What a Two-Helix Binder Needs on a Bacterial Monooxygenase

The surface covered by this binder is mostly one helical face of the target, a bacterial antibiotic biosynthesis monooxygenase. That face mixes oily residues with many charged ones, and a few neighbors from a loop and a strand complete it. Against it sat a minibinder of 90 residues, built largely from two helices. Each effect on binding described here is a computational call, based on how a structure prediction model scored the interface; the structures were computed too, and nothing was measured.

Target sequence: MWITVFRNRLRTDAAADYGDVASRMKALAQRMPGYIGFKTFSADDGERVSLVEFDSLEALLAWKNHPEHRAAQERGRQAYYSEYSVQSAEIARDYRFSLDPQQPASSAIRSGD
Starting binder sequence: MARRSEEELLAMMNMISIIMDEQEEIIEAMEAQLDAEEAAAAASGSSRRERRRRRRLRRRIRRARRLLEELFRELMELMEEFMAARRRRQ

Computed backbone of the complex, before any changes:
């Protein structure tokens, strides 16, 4: 399993289409074979972090290099972000706890534990 | 030519993707330089030397983007080879 960590800060003058483009890129990721999850967090100092998970390096590379995603990244450098970084890593250990585990409706992310 | 394993192909694909990221950083730096020079020109006008420098910078950016496109084609070829190798494993 592979995870991408995208850390960023929005410009104070970020282009108004950011929300729409970000939503389209999340939808694109969700359609990729091997997609597991996509979640964004915001820190108190204004930094934002997106975690994007795929079941394989191949799936991550296919999404990372998808023409629509690369175009959106370029627009982000030009119009949305004042700074960012991207880190990708293979997950060496995956442990989960849930108080009320529910069967995922659309995800095939679980193999037996 | 000798066949490459799925592991070798994935390693090559990952390496090309990293090189593409580095190339994008280079392009970003050149575009930032061009934007700064264009803003200065808009504020104060520009000399013939300054206009020539901006034209050279624009050409460098275009060449760098063509290299990025070539790296992308190479990556796609590796992905196709990887898929073929997976089919042979089945």
């Amino acid at each position: 399993m592979w995870i991408t960590v995208f850390r960023n800060r929005l410009r104070t003058d970020a282009a108004a289409d950011y929300g729409d483009v970000a939503s389209r890129m999340k939808a694109l990721a969700q359609r990729m074979p091997g997609y597991i999850g996509f979640k964004t967090f915001s820190a108190d100092d204004g930094e934002r972090v997106s975690l994007v998970e795929f079941d394989s390096l191949e799936a991550l590379l296919a999404w990372k290099n998808h023409p629509e995603h690369r175009a959106a990244q370029e627009r982000g450098r030009q119009a949305y972000y004042s700074e960012y970084s991207v880190q990708s890593a293979e997950i060496a250990r995956d442990y989960r706890f849930s108080l009320d585990p529910q069967q995922p409706a659309s995800s095939a992310i679980r193999s037996g534990d | 030519m000798a066949r490459r394993s799925e592991e070798e192909l994935l390693a090559m694909m990952n390496m090309i993707s990293i090189i593409m990221d580095e190339q994008e950083e280079i392009i970003e730096a050149m575009e930032a330089q061009l934007d700064a020079e264009e803003a200065a020109a808009a504020a104060s006008g520009s000399s013939r030397r300054e206009r020539r420098r901006r034209r050279r910078l624009r050409r460098r950016i275009r060449r760098a983007r063509r290299l990025l496109e070539e790296l992308f084609r190479e990556l796609m070829e590796l992905m196709e080879e990887f898929m073929a190798a997976r089919r042979r494993r089945q």

In the starting model, the binder's first helix laid Leu10, Met13 and Asn14 against the target's Glu58, Leu61 and Leu57. Further along, binder Ser17 hydrogen-bonded to target Lys64 and Asn65, Asp21 paired with Lys64, and Glu24 paired with Arg70 and Arg77. The second helix brought Phe72, Leu75 and Met79 against Asn65, Pro67, Leu61 and Ala62 of the target, with binder Arg86 in a salt bridge to Glu58. This was the first template, and every mutation below is in the binder.

The first variant combined p.Ala2Gly in the leading loop with p.Met76Gln and p.Met79Leu in the second helix. Computed binding went down sharply, and the model no longer placed the binder reliably. In the template, Met79 had rested on the target's Leu61 and Ala62, while Ala2 and Met76 had made no steady contact. Leucine is as oily as methionine, so the old contacts don't explain so large a loss, nor do they show which mutation caused it. The template stayed as it was.

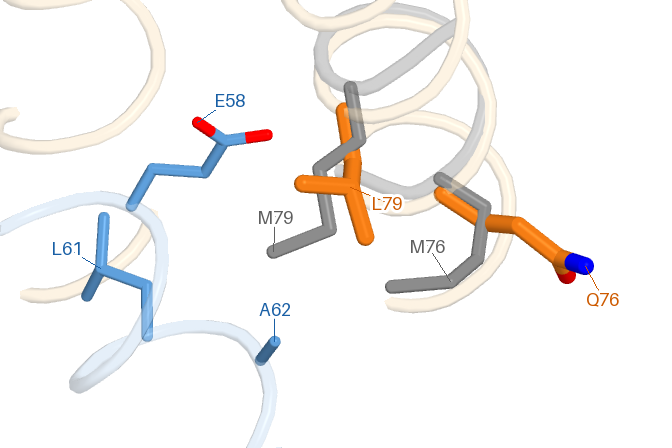
Close-up of p.Met79Leu and p.Met76Gln, with the variant laid onto the earlier design's pose: old side chains gray, new ones orange, and the target's Glu58, Leu61 and Ala62 blue. Here and below, any dashes link polar atoms that lie close in one sampled model; only those that persist from model to model count as bonds in the text.

Next came p.Leu68Phe, p.Phe72Pro and p.Met79Lys, all in the second helix. Together they were predicted to be strongly deleterious, again with no dependable placement. Phe72 had lain against the target's Asn65 and Pro67, Met79 against Leu61 and Ala62, and Leu68 had only grazed Arg70. Proline fits poorly inside a helix, which probably hurt here, though the lysine introduced beside oily target residues can't be separated from it. The starting design remained the template.

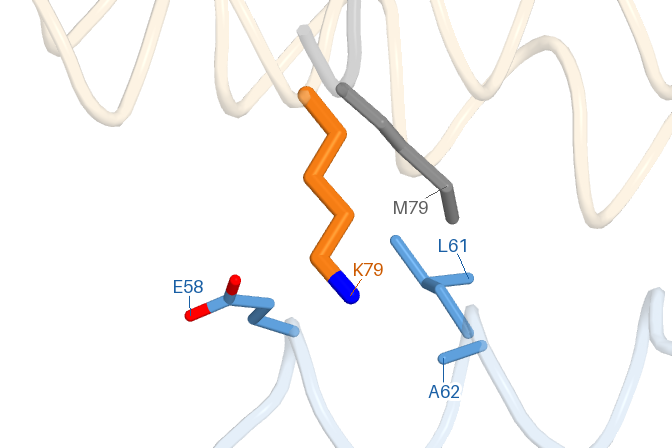
Close-up of p.Met79Lys, with the variant laid onto the earlier design's pose, showing the target's Glu58, Leu61 and Ala62.

Two mutations in the first helix followed, p.Met20Glu and p.Glu24Asp. The modelled interface deteriorated badly, and the pose could not be trusted. Met20 had rested on the target's Arg70, while Glu24 had bridged Arg70 and Arg77. Both new residues are acidic and faced a basic patch, so charge alone would not have forecast this result, and the contacts leave it unexplained. The template did not change.

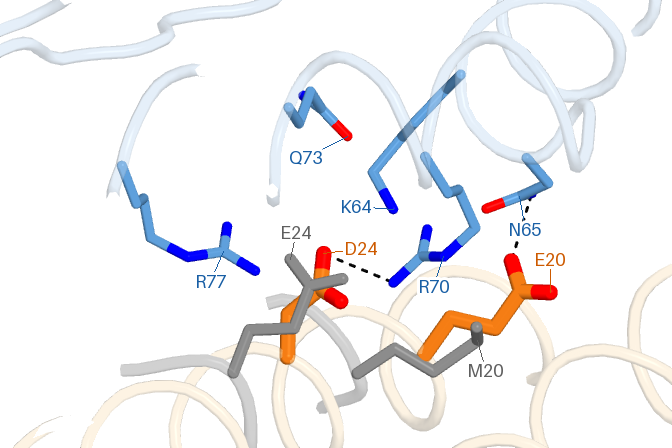
Close-up of p.Met20Glu and p.Glu24Asp, showing the target's Lys64, Asn65, Arg70, Gln73 and Arg77.

The following variant carried p.Met13Ile and p.Asp21Tyr in the first helix and p.Leu68Tyr in the second. Here too computed binding fell a long way, without a reliable pose. Before the change, Met13 had touched the target's Leu61, Asp21 had held a salt bridge with Lys64, and Leu68 had brushed Arg70. Tyrosine has no negative charge to offer Lys64, a likely contributor, but the three mutations were only seen together. The starting design was kept.

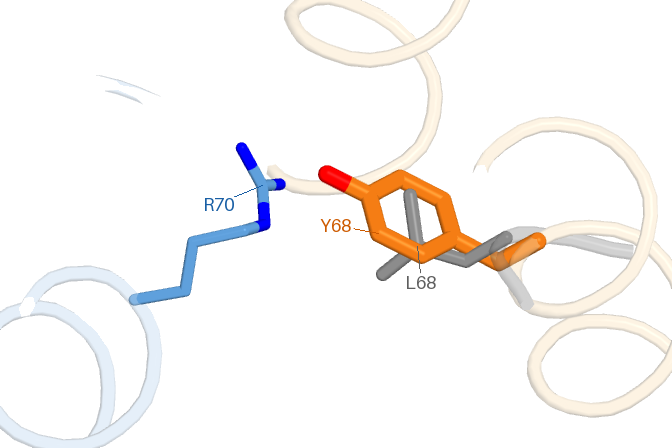
Close-up of p.Leu68Tyr, with the variant laid onto the earlier design's pose, showing the target's Arg70.

With p.Asn14Met and p.Met20Val in the first helix and p.Met83Tyr in the second, the outcome was predicted to be neutral. Met14 still rested on the target's Leu57, as Asn14 had. Val20 lost the contact that Met20 had made with Arg70, and Tyr83, at a position that had touched nothing, now skimmed Glu58 and Ala62. The whole binder shifted somewhat, and its unchanged Phe72 picked up Arg70. Small gains may have offset the loss at position 20. The template was left alone.

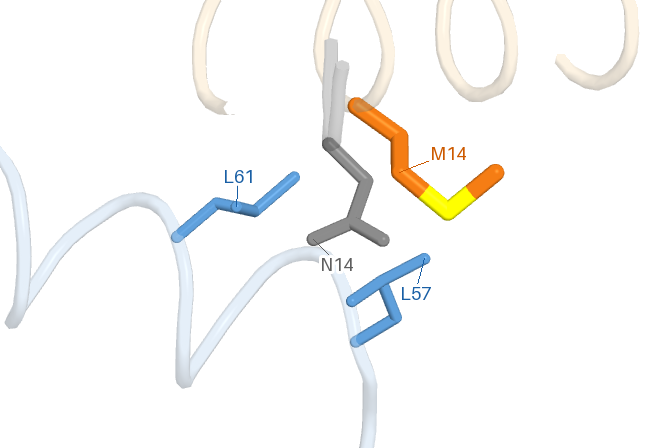
Close-up of p.Asn14Met, showing the target's Leu57 and Leu61.

Attention then moved to three nearby positions on the second helix, with p.Phe72Asn, p.Leu75Phe and p.Met76Gln. Computed binding went up, and this variant became the new template. Asn72 kept only light contact with the target's Asn65 and Arg70, where Phe72 had packed on Asn65 and Pro67. Phe75 held on to Asn65 and added Leu61. Gln76, where methionine had touched nothing, hydrogen-bonded through its side chain to the backbone of Asn65. The pose moved as well. The larger aromatic ring at 75 plausibly helped by reaching oily Leu61, though the credit belongs to the group as a whole.

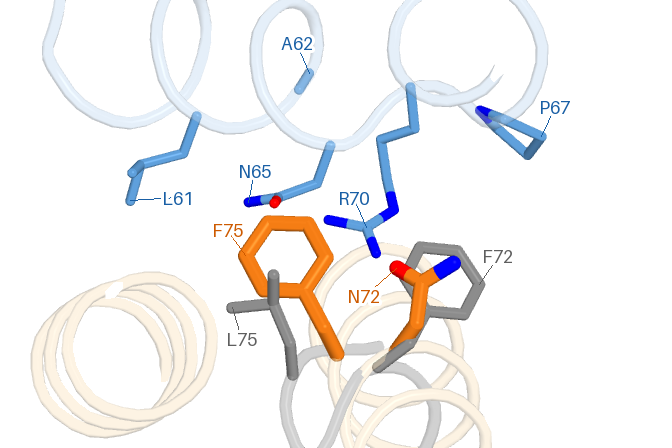
Close-up of p.Leu75Phe and p.Phe72Asn, showing the target's Leu61, Ala62, Asn65, Pro67 and Arg70.

On that new template, p.Leu10Ala and p.Met13Phe were tried near the start of the first helix. This pair was predicted to be highly deleterious, and the binder lost its dependable placement. Leu10 had been lying against the target's Leu57 and Glu58, while Met13 had made only light contact with Glu58 and Leu61. Alanine removes most of leucine's oily side chain, which may have cost the contact with Leu57. Neither mutation was carried forward.

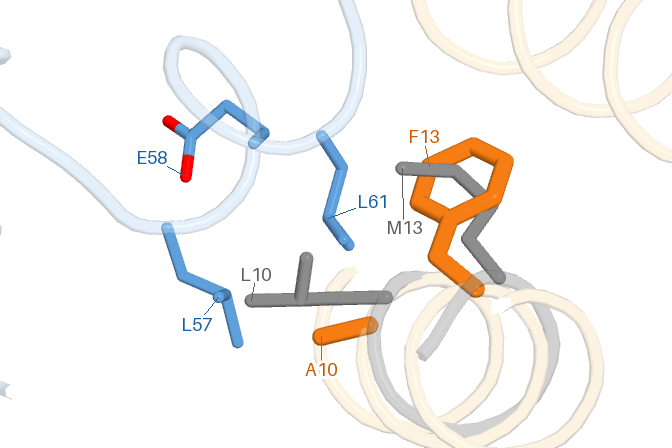
Close-up of p.Leu10Ala and p.Met13Phe, with the variant laid onto the earlier design's pose, showing the target's Leu57, Glu58 and Leu61.

The next set was p.Met20Val in the first helix with p.Gln76Leu and p.Arg86Leu in the second. The modelled interface deteriorated severely, with no trustworthy pose. Met20 had packed on the target's Arg70, Gln76 had hydrogen-bonded to the backbone of Asn65, and Arg86 had paired with Glu58. Leucine can supply neither a side-chain hydrogen bond nor a charge, so the two polar contacts were probably missed. Valine at 20 had been tolerated in an earlier combination, on a different template. The template held.

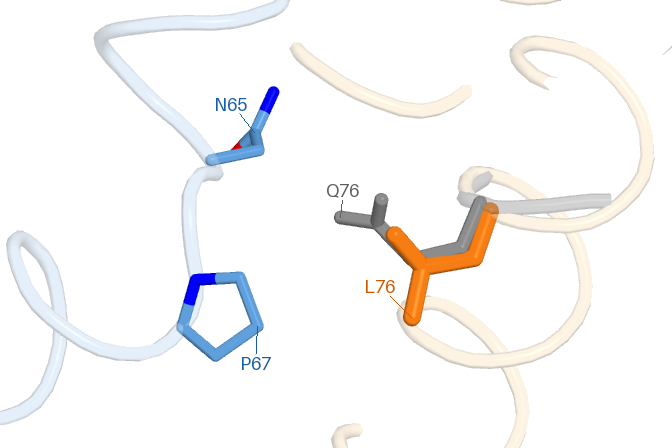
Close-up of p.Gln76Leu, with the variant laid onto the earlier design's pose, showing the target's Asn65 and Pro67.

Three first-helix mutations came together after that: p.Asn14Leu, p.Ser17Tyr and p.Asp21Glu. Computed binding dropped a great deal, although this time the contacts could still be read. Leu14 moved from the target's Leu57 to Leu61. Tyr17 gave up the hydrogen bond to Asn65 and lay on Leu61 and Lys64 instead. Glu21, despite keeping the negative charge, no longer touched Lys64. The extra oily contact evidently did not compensate, and the lost salt bridge may be part of the reason. The template stayed put.

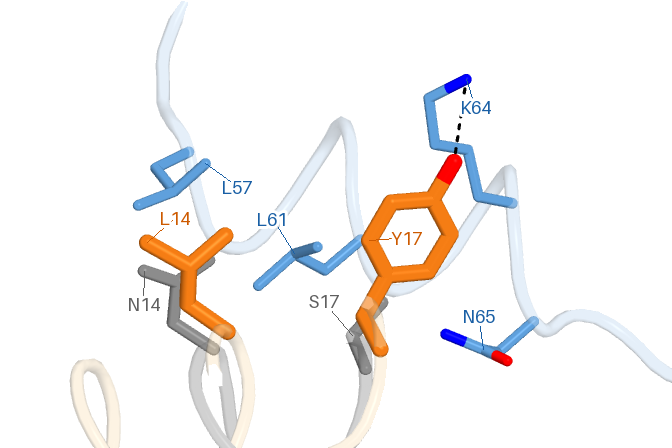
Close-up of p.Ser17Tyr and p.Asn14Leu, showing the target's Leu57, Leu61, Lys64 and Asn65.

Then p.Glu24Asp returned, this time beside p.Asp35His, both in the first helix. The pair was predicted to be beneficial and became the template. Asp24 kept the salt bridge to the target's Arg70 that Glu24 had been making. Neither Asp35 nor His35 touched the target. The unchanged Met20 gained a contact with Asn65, a modest difference that explains the improvement only in part. The shorter acid had appeared earlier in a failing pair with p.Met20Glu, so its company or its background seems to matter.

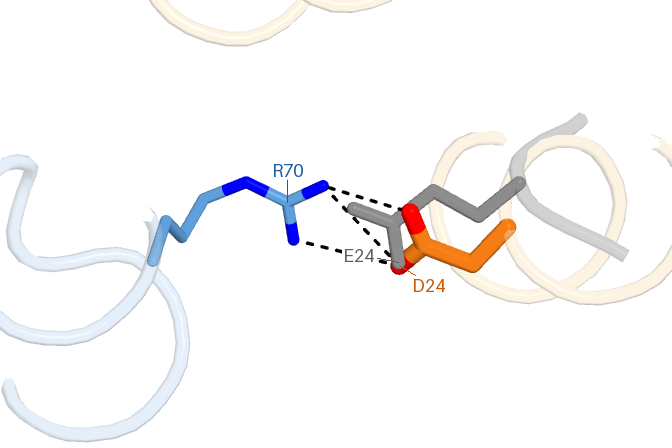
Close-up of p.Glu24Asp, showing the target's Arg70.

A charge reversal was tested next, p.Glu28Lys in the first helix, along with p.Leu68Phe and p.Phe75Val in the second. The modelled interface became far worse. Glu28 had packed on and paired with the target's Arg77 and hydrogen-bonded to Tyr84; Lys28 still lay against Arg77 but lost both polar interactions. Phe68 gained Arg70, whereas Val75 let go of Leu61 and only brushed Asn65. Binder Met20 also came away from Arg70. Setting lysine against an arginine of like charge was probably unfavorable, though the smaller side chain at 75 may have added to the harm. The mutations were dropped.

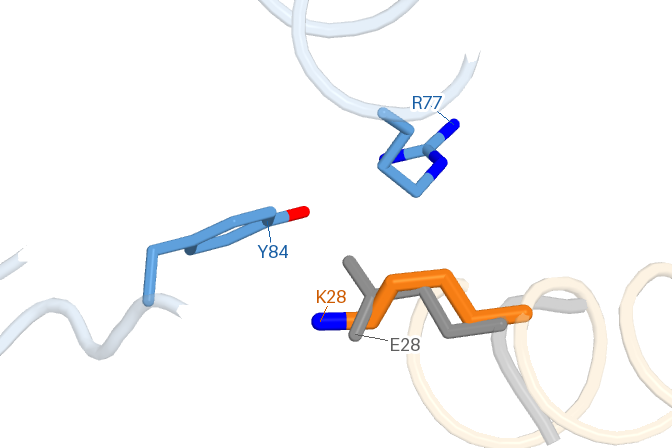
Close-up of p.Glu28Lys, showing the target's Arg77 and Tyr84.

Another variant reversed two charges in the first helix at once, with p.Asp21Lys and p.Glu28Arg. Its computed binding collapsed, and so did confidence in the pose. Asp21 had been paired with the target's Lys64, and Glu28 with Arg77, alongside its hydrogen bond to Tyr84. Both replacements set positive charge against positive charge, the likeliest reason for the loss. The template was unchanged.

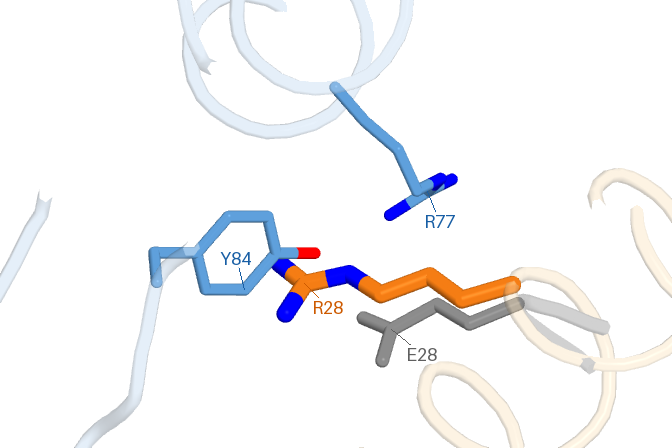
Close-up of p.Glu28Arg, with the variant laid onto the earlier design's pose, showing the target's Arg77 and Tyr84.

The loop mutation p.Ala2Gly then reappeared with p.Glu31Tyr in the first helix and p.Arg65Gln in the second. The modelled interface improved, and the variant took over as the template. Glu31 had paired with the target's Arg77 but sat close to Glu74, an acid like itself. Tyr31 hydrogen-bonded to Glu74 and Gln78 and packed on both of them and on Arg77. Arg65 had the mirror-image problem, paired with Glu74 but near Arg77; Gln65 kept hold of Glu74 through a hydrogen bond and packing. Binder Asp24 now reached Arg77 as well as Arg70, while Gly2 touched nothing. Relief from like charges is a reasonable inference, but the mutations were not separated.

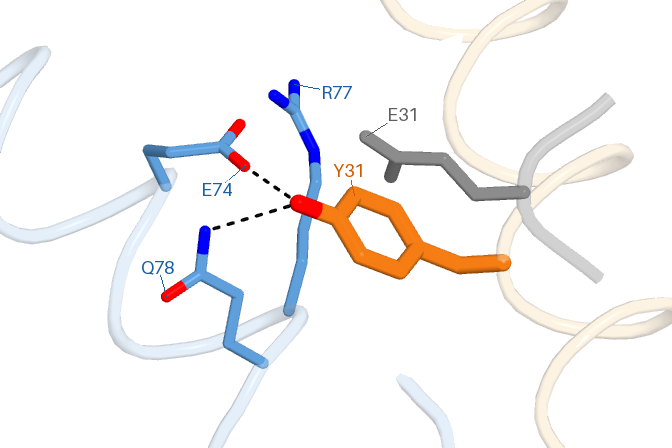
Close-up of p.Glu31Tyr, showing the target's Glu74, Arg77 and Gln78.

From this template, p.Asn14Leu, p.Glu28Ala and p.Ala29Arg were introduced in the first helix. The combination was predicted to be neutral. Leu14 packed on the target's Leu61, where Asn14 had only grazed Leu57 and Leu61. Ala28 gave up the salt bridge to Arg77 and the hydrogen bond to Tyr84, keeping just a light touch on each. Arg29 found no partner. Binder Ile27 gained Arg77 as Asp24 lost its packing there, so the gains may have roughly covered the losses. Nothing was carried forward.

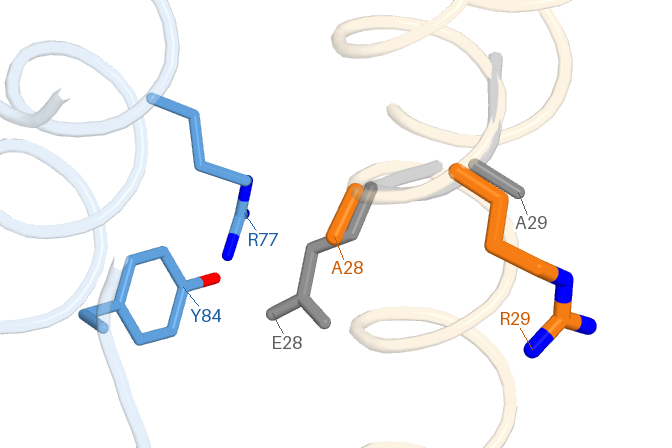
Close-up of p.Glu28Ala and p.Ala29Arg, showing the target's Arg77 and Tyr84.

The next variant held p.Ser17Thr and p.Ala32Gln in the first helix and p.Ser46Pro in the loop between the helices. Computed binding barely moved. Thr17 kept the hydrogen bond to the target's Asn65, lost the one to Lys64, and packed on Leu61 and Lys64 instead. Positions 32 and 46 had no steady contact before or after, and binder Asp24 lost some packing on Arg77. Threonine keeps serine's hydroxyl and adds a methyl group, which fits such a mild effect. The template remained in place.

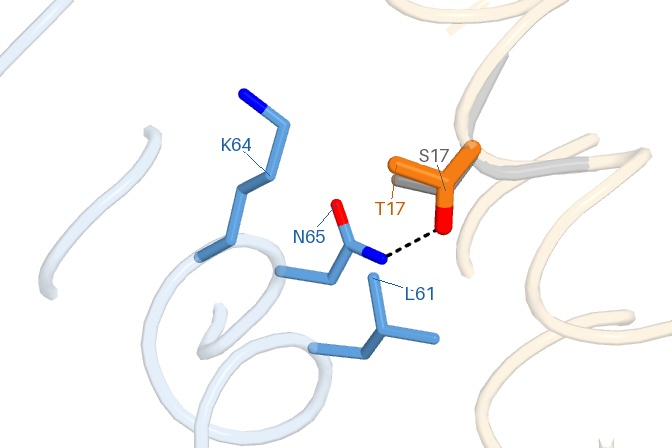
Close-up of p.Ser17Thr, showing the target's Leu61, Lys64 and Asn65.

Alanine at 28 was then seen in other company: p.Ser5Thr in the leading loop, p.Glu28Ala, and p.Ala40Glu near the end of the first helix. It was predicted to be neutral. Once more Ala28 only skimmed the target's Arg77 and Tyr84 in place of glutamate's salt bridge, hydrogen bond and packing, and Asp24 lost its packing on Arg77. Residues 5 and 40 stayed clear of the target. Asp24's remaining charge may have softened the loss at 28. The template was retained.

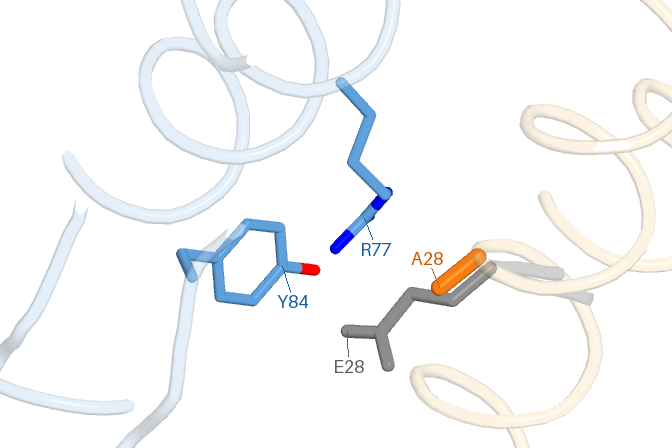
Close-up of p.Glu28Ala, showing the target's Arg77 and Tyr84.

The same alanine was also combined with p.Glu22Tyr and p.Ile27Val, all in the first helix. No appreciable change in computed binding resulted. Tyr22, like Glu22, had no contact with the target, and Val27 grazed Glu74 and Arg77 just as Ile27 had. Ala28 again kept only faint contact with Arg77 and Tyr84. Swapping one small oily side chain for another at 27 would be expected to matter little. The template carried on.

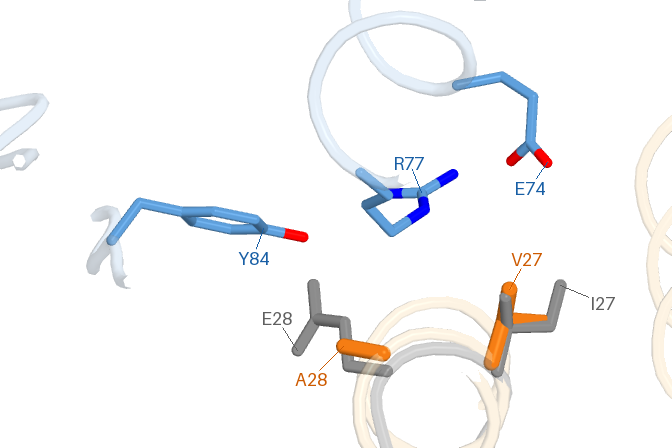
Close-up of p.Glu28Ala and p.Ile27Val, showing the target's Glu74, Arg77 and Tyr84.

A more drastic first-helix set was p.Leu10Tyr, p.Asp24Leu and p.Glu28Leu. The variant was predicted to be severely deleterious, and no reliable pose survived. Leu10 had covered the target's Leu57 and Glu58, Asp24 had bridged Arg70 and Arg77, and Glu28 had paired with Arg77 and hydrogen-bonded to Tyr84. Removing both acids left the target's arginines without two negative partners, a probable cause, although the change at 10 may have contributed. The template was kept.

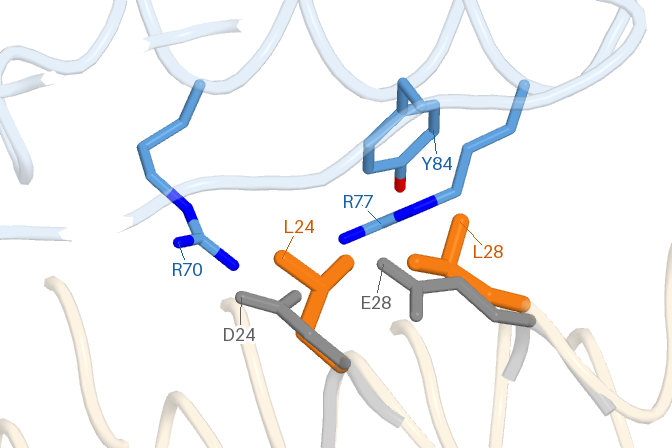
Close-up of p.Glu28Leu and p.Asp24Leu, with the variant laid onto the earlier design's pose, showing the target's Arg70, Arg77 and Tyr84.

The variant after that joined p.Met20Phe and p.Asp24Glu in the first helix to p.Phe82Leu in the second. Computed binding went down heavily, and the placement became unreliable. Met20 had packed on the target's Asn65 and Arg70, Asp24 had paired with Arg70 and Arg77, and Phe82 had rested on Glu58. Since glutamate keeps the charge at 24, lost charge cannot be the explanation, and the contacts do not single out a culprit. The mutations were rejected.

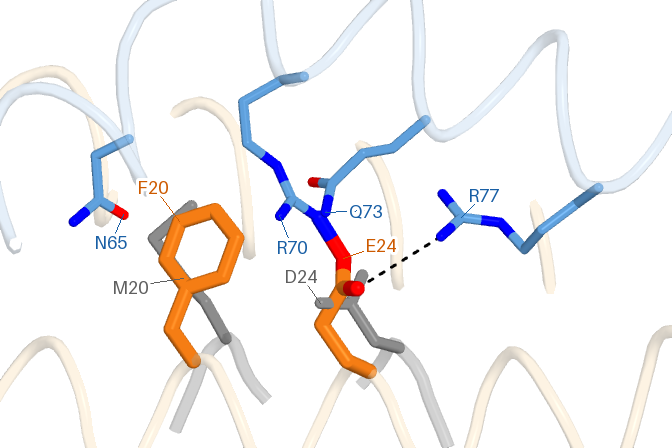
Close-up of p.Asp24Glu and p.Met20Phe, showing the target's Asn65, Arg70, Gln73 and Arg77.

That left the variant with Gly2, Tyr31 and Gln65 as the best design overall, together with the earlier Asp24, His35, Asn72, Phe75 and Gln76. Its predicted binding was far better than that of the starting design, and its modelled pose was confident.

Best design sequence: MGRRSEEELLAMMNMISIIMDEQDEIIEAMYAQLHAEEAAAAASGSSRRERRRRRRLRRRIRRAQRLLEELNREFQELMEEFMAARRRRQ

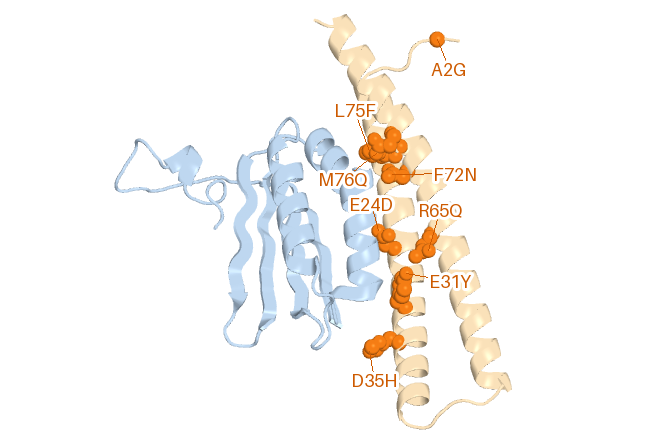
The whole final complex, with the target pale blue, the binder pale orange, and the side chains that differ from the start shown as orange spheres.

What did this target want from a binder? The predictions favored acids on the first helix facing the target's basic residues: Asp21 toward Lys64, and Asp24 toward Arg70 and Arg77. Every replacement of Asp21 came in a variant that fell far, even one that kept the charge. Position 28 was subtler. Glutamate made good contacts there, alanine was tolerated in three combinations, and lysine, arginine and leucine appeared only in variants that did much worse. Positive charge facing Arg77 is best avoided.

Near Glu74 and Arg77, where opposite charges sit close together, the predictions favored uncharged side chains able to hydrogen-bond and pack, namely Tyr31 and Gln65. Around Asn65 they favored Asn72, Phe75 and Gln76, with the aromatic ring also covering Leu61, though each of these sets was only judged together. The oily contacts of Leu10, Met79 and Phe82 seem worth keeping, as does Arg86 opposite Glu58, since every variant that altered them lost heavily, always with other mutations present. Met20 calls for more caution, because valine there was neutral once and part of a large loss another time. Asn14 and Ser17 accepted some change, and proline within the second helix is a poor bet.